The target is a bacterial NIPSNAP domain-containing protein, or possibly one domain of it.

Target sequence: MGSDPLIYIVDEMVAPPGQGRAFLDLYLREYVPGARERGLELDRVLVSPPVWLDGQPNTITVSWTVRGAEQWWRQRLGASRDPEVAAWWGRADDVLISRRRTTSCEYEDVEALGDV

The site runs from a helix into a strand, with neighbouring loops alongside. The binder is a nanobody.

Starting sequence: EVQLVESGGGVVQPGGSLRLSCAASGFTSSSDRVYWYRQAAGIERELIASIGGDGSINYVDSVKGRFTISRDNSENTMYLQMNSLRAEDTGLYYCARLVKVPTDDPNYYARGILYWGQGTLVTVSS

This is the structural model for those sequences.
């Protein structure tokens, strides 16, 4: 009955020069509420370099958590079925230079997740 | 090799007009977002206008109503029509093009490269 392992979902998003702050504001307004409704918990939002740039790209890293593989699958299936999620990423990808998403856990939890 | 070449810069009096062009070669796509940036002496480049593949257009407040961005996909060229020019519009004007590239990396949901031209000089002086 112990708690399920924490799973991290990390978006790394590169905005064009001068558009870092505007993109983050859009992300926080248009994506974050839906992600929370699907069960994702916002862990942190990081801006690199730690100053808004006018002439160079900023990288925005957003870390989300969800507990356990079952909850991860539920939020992923919910997202895949929601056309507003696809529409959001279409708008984001029109602006972003690139984005990556990785899924991770603490190293101590790797074997527990592998027992499924 | 992707190349962007700006042209149409020059010297003009306040209130005048110029039309900048940005011709792309080594790449053929109508879906990529294209941009105009400008750089005045002593200042970082600033975004002034962009147009997406879906036709969506954005301008910064300082140029709204005076500048018009457009693209001609058949000529692989984009334009910036600049009207009612002011002294503060003086600077080096760059086009940039966000080109999406294929990737085998499963972690990338979108990947692109932002290409830049060399710039064309606009001088607004009496």
């Amino acid at each position: 009955m112990g708690s399920d392992p924490l799973i991290y979902i990390v978006d790394e998003m590169v905005a064009p020069p001068g558009q870092g702050r505007a993109f983050l504001d859009l992300y926080l307004r248009e994506y974050v509420p839906g992600a929370r409704e699907r069960g994702l918990e916002l862990d942190r939002v990081l801006v690199s370099p730690p100053v808004w740039l006018d002439g160079q790209p900023n990288t925005i890293t957003v870390s989300w958590t969800v507990r356990g593989a079952e909850q991860w699958w539920r939020q992923r299936l919910g997202a895949s079925r929601d056309p507003e999620v696809a529409a959001w990423w279409g708008r984001a990808d029109d602006v972003l230079i690139s984005r990556r998403r990785t899924t991770s856990c603490e190293y101590e939890d790797v074997e527990a997740l592998g027992d499924v | 090799e992707v190349q962007l070449v700006e042209s149409g810069g020059g010297v003009v009096q306040p209130g005048g007009s110029l039309r900048l062009s940005c011709a792309a070669s080594g790449f053929t796509s109508s879906s990529d977002r294209v941009y105009w940036y400008r750089q005045a002496a002593g200042i970082e480049r600033e975004l002034i206008a962009s147009i997406g593949g879906d036709g969506s257009i954005n301008y910064v407040d300082s140029v709204k109503g005076r500048f018009t961005i457009s693209r001609d996909n058949s000529e692989n060229t984009m334009y910036l029509q600049m009207n009612s020019l002011r002294a503060e519009d003086t600077g080096l004007y760059y086009c940039a093009r966000l080109v999406k590239v294929p990737t085998d990396d499963p972690n990338y949901y979108a990947r692109g490269i932002l290409y830049w031209g060399q710039g064309t000089l606009v001088t607004v002086s009496s």

All structures and outcomes here come from computation, and none has been measured. Numbering is sequential along each chain and follows no antibody scheme. Every change is made to the best binder so far, called the template, and each variant is compared with it.

Problem: Binder Gly112, in CDR3, shares a backbone hydrogen bond with target Ile97. What follows from changing Gly112 to Ser?

Solution: Predicted binding is about the same, so the template stays. Serine keeps the bond and rests against Ile97, while binder Lys100 loses its hydrogen bond to the backbone of target Leu96. The gain and loss may cancel.

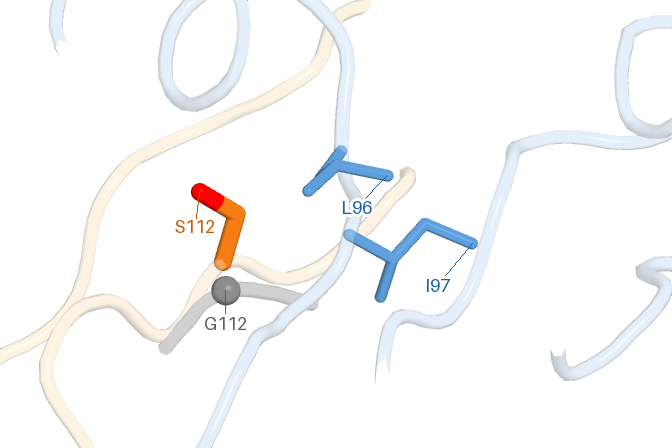
Gly112 to Ser near target Leu96 and Ile97, with the old side chain gray, the new one orange and target residues blue. The close-ups each come from a single predicted structure, whose polar contacts are dashed; the text follows the consensus of the predictions, so the two can differ.

Problem: Binder Ser56, in CDR2, has no steady target contact, while Tyr109 pairs its backbone with target Arg99 and lies against Arg99 and Arg101. How does Ser56 to Phe with Tyr109 to Pro fare?

Solution: The modelled interface deteriorates, and the binder cannot be placed reliably. Proline lacks both an aromatic ring and a backbone NH, so it may disrupt packing and strand pairing, though Phe56 could also contribute.

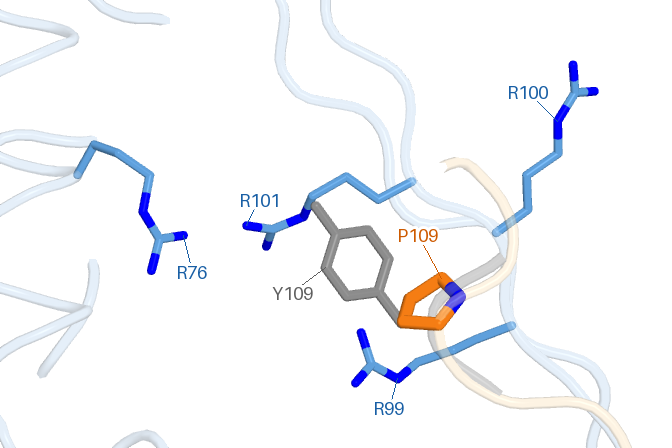
Tyr109 to Pro near target Arg76, Arg99, Arg100 and Arg101.

Problem: In CDR3, Leu98 touches target Ile97, and Lys100 hydrogen-bonds to the backbone of target Asp93 and Leu96. What about Leu98 to Trp with Lys100 to Tyr?

Solution: Predicted binding is far weaker, with no dependable arrangement of the complex. The large rings may crowd this region, but their effects cannot be separated.

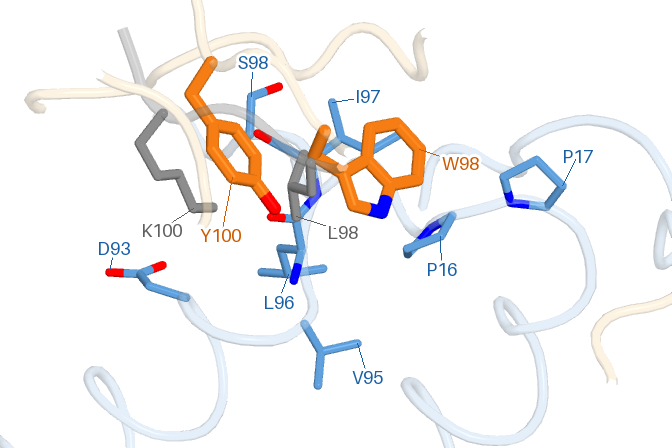
Leu98 to Trp and Lys100 to Tyr, overlaid on the template's pose near target Pro17, Asp93, Leu96 and Ile97.

Problem: Binder Gly52, in CDR2, only grazes target Asp94. What does Gly52 to Pro do?

Solution: It weakens predicted binding and leaves the binder's position uncertain. Glycine permits backbone angles that proline cannot adopt, so the change may distort CDR2.

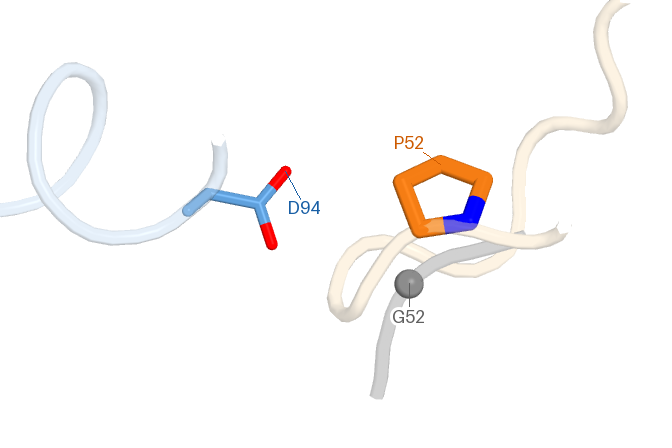
Gly52 to Pro near target Asp94.

Problem: Binder Arg111, in CDR3, brushes target Ile97 and Ser98. How does Arg111 to Val compare?

Solution: The modelled interface improves, and this variant becomes the template. Valine touches the same residues just as lightly, so contacts do not explain the gain. Its preference for extended backbone may help, as may removing positive charge near an arginine-rich target strand.

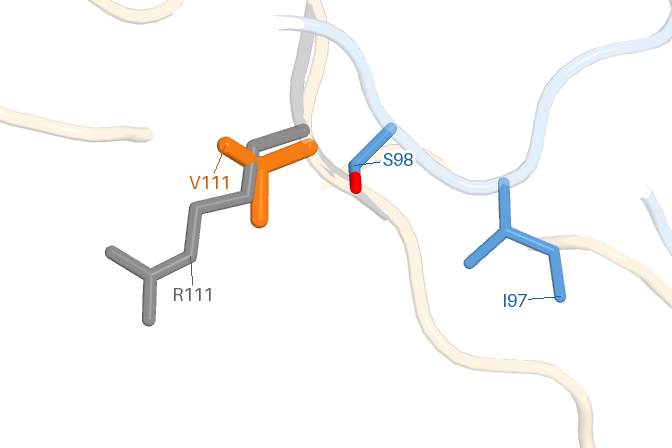
Arg111 to Val near target Ile97 and Ser98.

Problem: Binder Asn107, in CDR3, pairs its backbone with target Arg101 and touches Thr102. What comes of Asn107 to Gln?

Solution: Predicted binding is weaker. Glutamine only skims target Arg76 and Arg99. Binder Tyr108 takes over the pairing with Arg101 and bonds to Arg76, while binder Pro106 gains a bond to Arg99 and Tyr109 loses its own. The longer side chain seems to shift the loop's alignment along the strand.

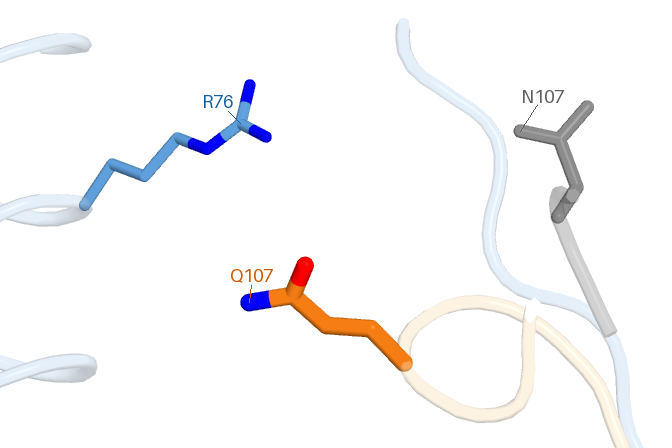
Asn107 to Gln near target Arg76, with the template overlaid on the variant's pose.

Problem: Binder Ala110 touches target Asp93 and pairs its backbone with Arg99, while binder Val111 grazes target Ile97 and Ser98. What happens with Ala110 to Val and Val111 to Leu?

Solution: Predicted binding is stronger, and both changes enter the template. Val110 keeps alanine's contacts and also reaches Ser98, while Leu111 remains peripheral. Closer packing may help, although neither change is tested alone.

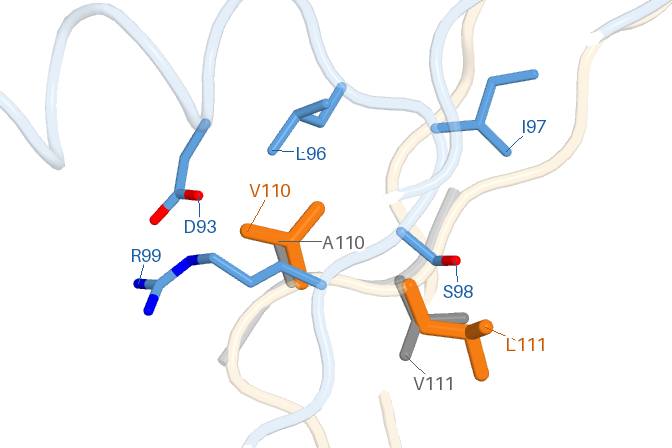
Ala110 to Val and Val111 to Leu near target Asp93, Ile97, Ser98 and Arg99.

Problem: Binder Leu114, late in CDR3, rests on target Pro17. What is the effect of Leu114 to Gly?

Solution: The modelled interface deteriorates sharply, and no reliable placement emerges. Removing the side chain probably takes away hydrophobic cover from the proline ring and may loosen CDR3.

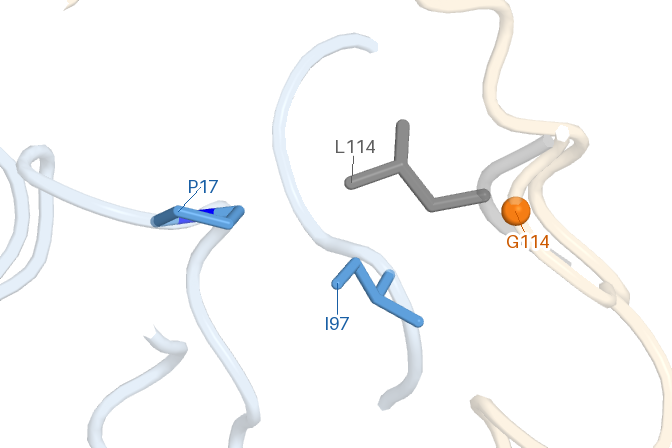
Leu114 to Gly, overlaid on the template's pose near target Pro17 and Ile97.

Problem: Binder Ser31, in CDR1, makes marginal contact with target Asp94. How does Ser31 to Ile fare?

Solution: Predicted binding is essentially unchanged, and the template keeps serine. Isoleucine finds no consistent partner, suggesting that this position lies outside the main interface.

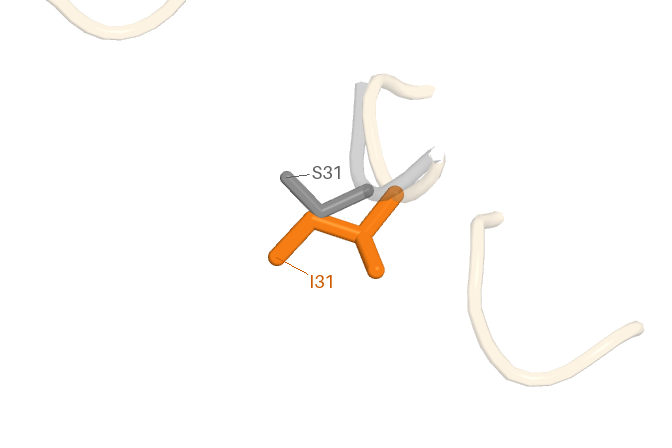
Ser31 to Ile, with no target residue close enough to draw.

Problem: Binder Val110 sits against target Asp93 and Ser98 and pairs with the Arg99 backbone. What does Val110 to Leu bring?

Solution: The modelled interface deteriorates. Leucine adds contacts with target Leu96 and Ile97, and binder Leu114 reaches Ile97, but binder Lys100 loses its bond to Leu96. Extra nonpolar bulk may suit this stretch of polar backbone poorly.

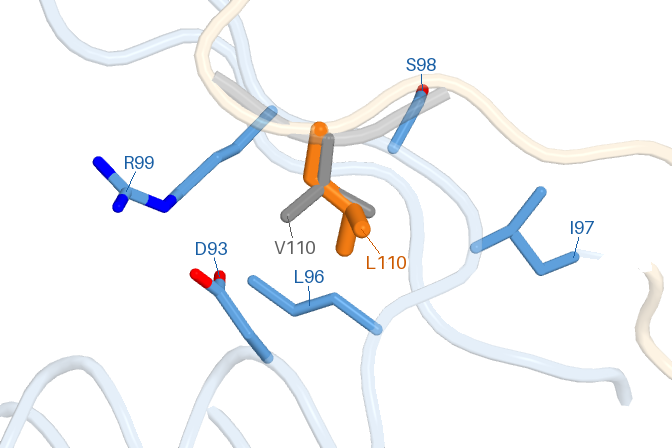
Val110 to Leu near target Asp93, Leu96, Ile97 and Ser98.

Problem: Binder Tyr109 lies against target Arg99 and Arg101, with a backbone bond to Arg99. What about Tyr109 to Glu?

Solution: Predicted binding weakens. Glutamate retains the Arg99 contacts but loses Arg101 and forms no salt bridge, while binder Val110 loses touch with target Ser98. A broad ring apparently suits these arginines better than an opposite charge does.

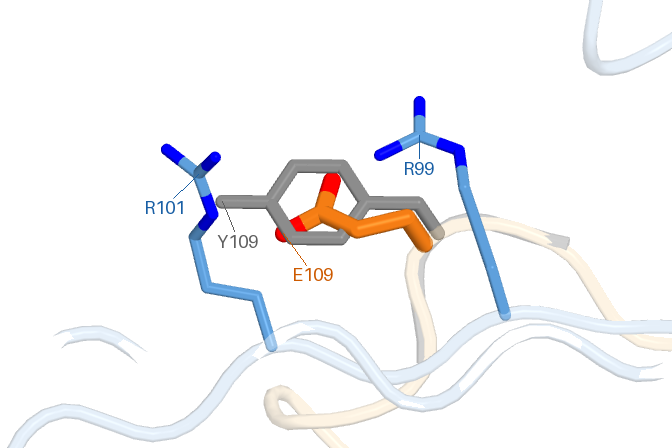
Tyr109 to Glu near target Arg99 and Arg101.

Problem: Binder Val110 touches target Asp93 and Ser98, and Val110 and Gly112 pair with the backbones of target Arg99 and Ile97, respectively. What follows from Val110 to Asn with Gly112 to Lys?

Solution: The modelled interface improves, giving a new template. Both backbone pairings persist. Asn110 hydrogen-bonds to the target backbone at Asp93 and Leu96, and Lys112 does so at Asp93 and Asp94 while lying against Ile97. Binder Lys100 gives up its bonds, and binder Asp105 gains a salt bridge with target Arg100. The new donors plausibly suit exposed carbonyls at the helix end, though credit belongs to the pair.

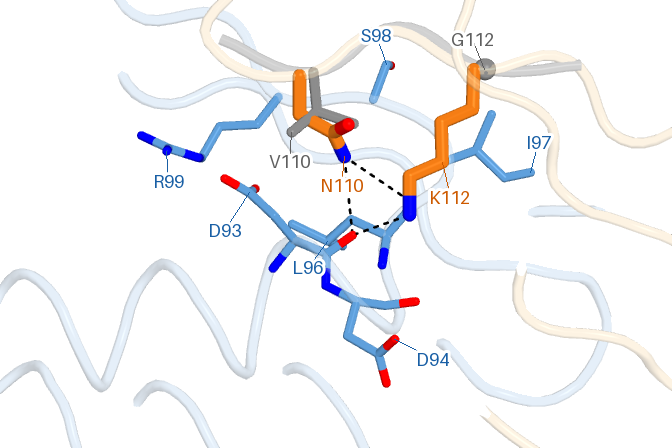
Val110 to Asn and Gly112 to Lys near target Asp93, Asp94, Leu96 and Ile97.

Problem: Binder Tyr35, in CDR1, touches target Pro16, and binder Tyr108 touches target Ser98 and Arg100. How does Tyr35 to Glu with Tyr108 to Trp compare?

Solution: Predicted binding is much weaker, and the complex is poorly defined. Charge beside the proline, excess bulk along the strand, or both could be responsible.

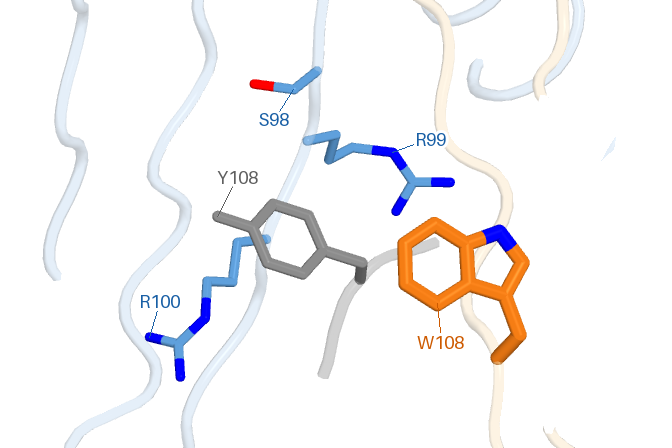
Tyr108 to Trp, overlaid on the template's pose near target Ser98, Arg99 and Arg100.

Problem: Binder Leu98 rests against target Ile97. What does Leu98 to Asp do?

Solution: The modelled interface deteriorates greatly, leaving no trustworthy pose. Burying a carboxylate against isoleucine probably costs both hydration and hydrophobic contact.

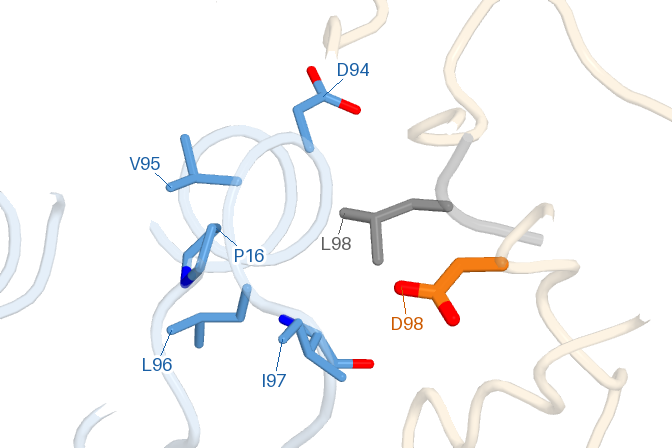
Leu98 to Asp near target Pro16, Val95 and Ile97.

Problem: Binder Arg33, in CDR1, forms a salt bridge with target Asp94, while Asn110 bonds to the target backbone at Asp93, Leu96 and Arg99. What comes of Arg33 to Tyr with Asn110 to Lys?

Solution: Predicted binding is far weaker, and the binder's placement is uncertain. Tyrosine cannot preserve the salt bridge, and lysine may be too long to replace asparagine; either could matter.

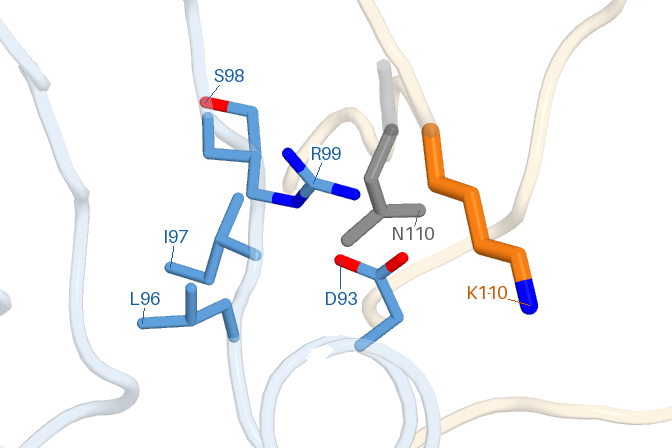
Asn110 to Lys near target Asp93, Leu96 and Arg99.

Problem: Starting from those same contacts, what happens with Arg33 to Asn and Asn110 to Trp?

Solution: The modelled interface deteriorates severely, again without a dependable pose. Both variants remove Arg33 and Asn110 together, so lost charge cannot be distinguished from possible crowding at position 110.

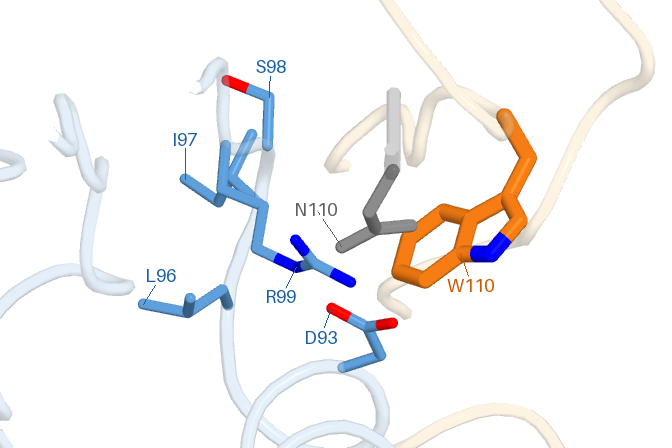
Asn110 to Trp near target Asp93, Leu96 and Arg99.

Problem: Binder Tyr35 lies against target Pro16. What is the effect of Tyr35 to Phe?

Solution: Predicted binding is stronger, and the template takes phenylalanine. The Pro16 contact remains, and binder Asn107 loses a contact with target Arg100, which does not explain the gain. Perhaps the ring sits more comfortably in nonpolar surroundings without its hydroxyl.

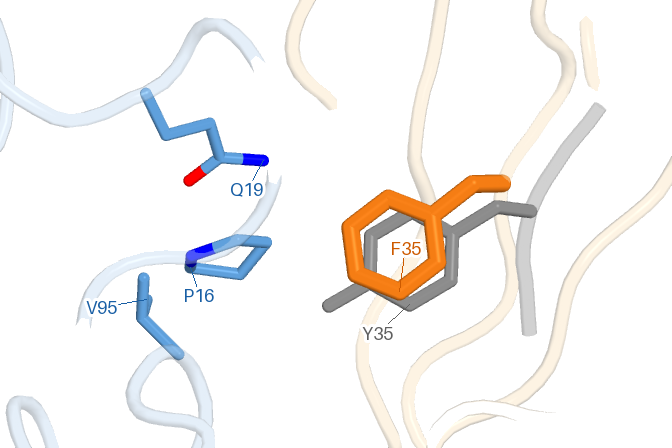
Tyr35 to Phe near target Pro16, Gln19 and Val95.

Problem: Binder Asn107 pairs with the backbone of target Arg101 and touches Thr102. How does Asn107 to Trp fare?

Solution: Predicted binding is far weaker. Tryptophan keeps both contacts and adds target Arg100, while framework Glu44 stops packing against target Asp54. These small differences do not explain so large a loss, though the glutamine variant also suggests that larger side chains fit poorly here.

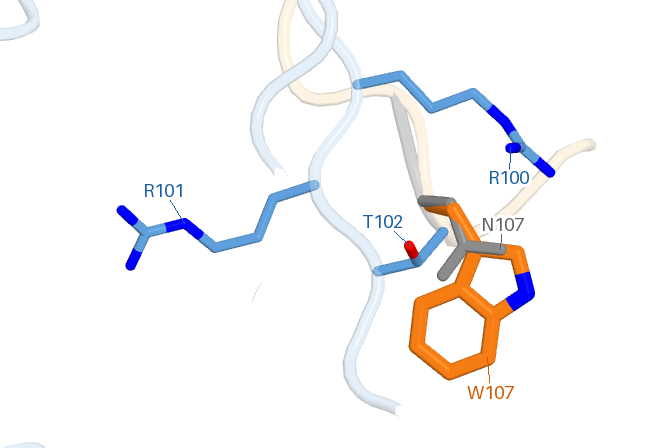
Asn107 to Trp near target Arg100, Arg101 and Thr102.

The best design differs from the start by Tyr35 to Phe, Ala110 to Asn, Arg111 to Leu and Gly112 to Lys, and its predicted binding is far stronger, with a confidently modelled interface.

Final sequence: EVQLVESGGGVVQPGGSLRLSCAASGFTSSSDRVFWYRQAAGIERELIASIGGDGSINYVDSVKGRFTISRDNSENTMYLQMNSLRAEDTGLYYCARLVKVPTDDPNYYNLKILYWGQGTLVTVSS

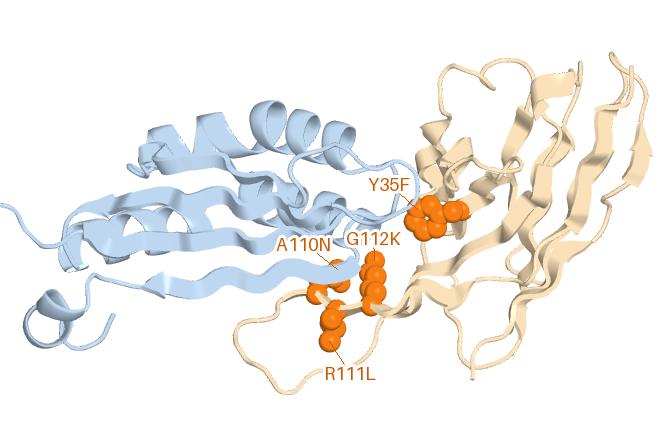
The final complex, with the target pale blue, the binder pale orange and side chains that differ from the start as orange spheres.

The predictions favor a CDR3 that pairs its backbone with target Ile97, Arg99 and Arg101. Along this binder loop, they favor compact Asn107, aromatic Tyr108 and Tyr109, and an aliphatic residue at 111. Asn110 and Lys112 together supply hydrogen bond donors to the end of the target helix.

Nearby, the models favor nonpolar binder side chains: Phe35 on target Pro16, Leu98 on target Ile97 and Leu114 on target Pro17. Binder Arg33 and Asp105 add salt bridges to target Asp94 and Arg100, though neither is tested alone. The predictions argue against proline at binder position 52 or within the paired strand, enlarging 107, extra nonpolar bulk at 110, acidic residues at 98 or 109, and removing the side chain at 114.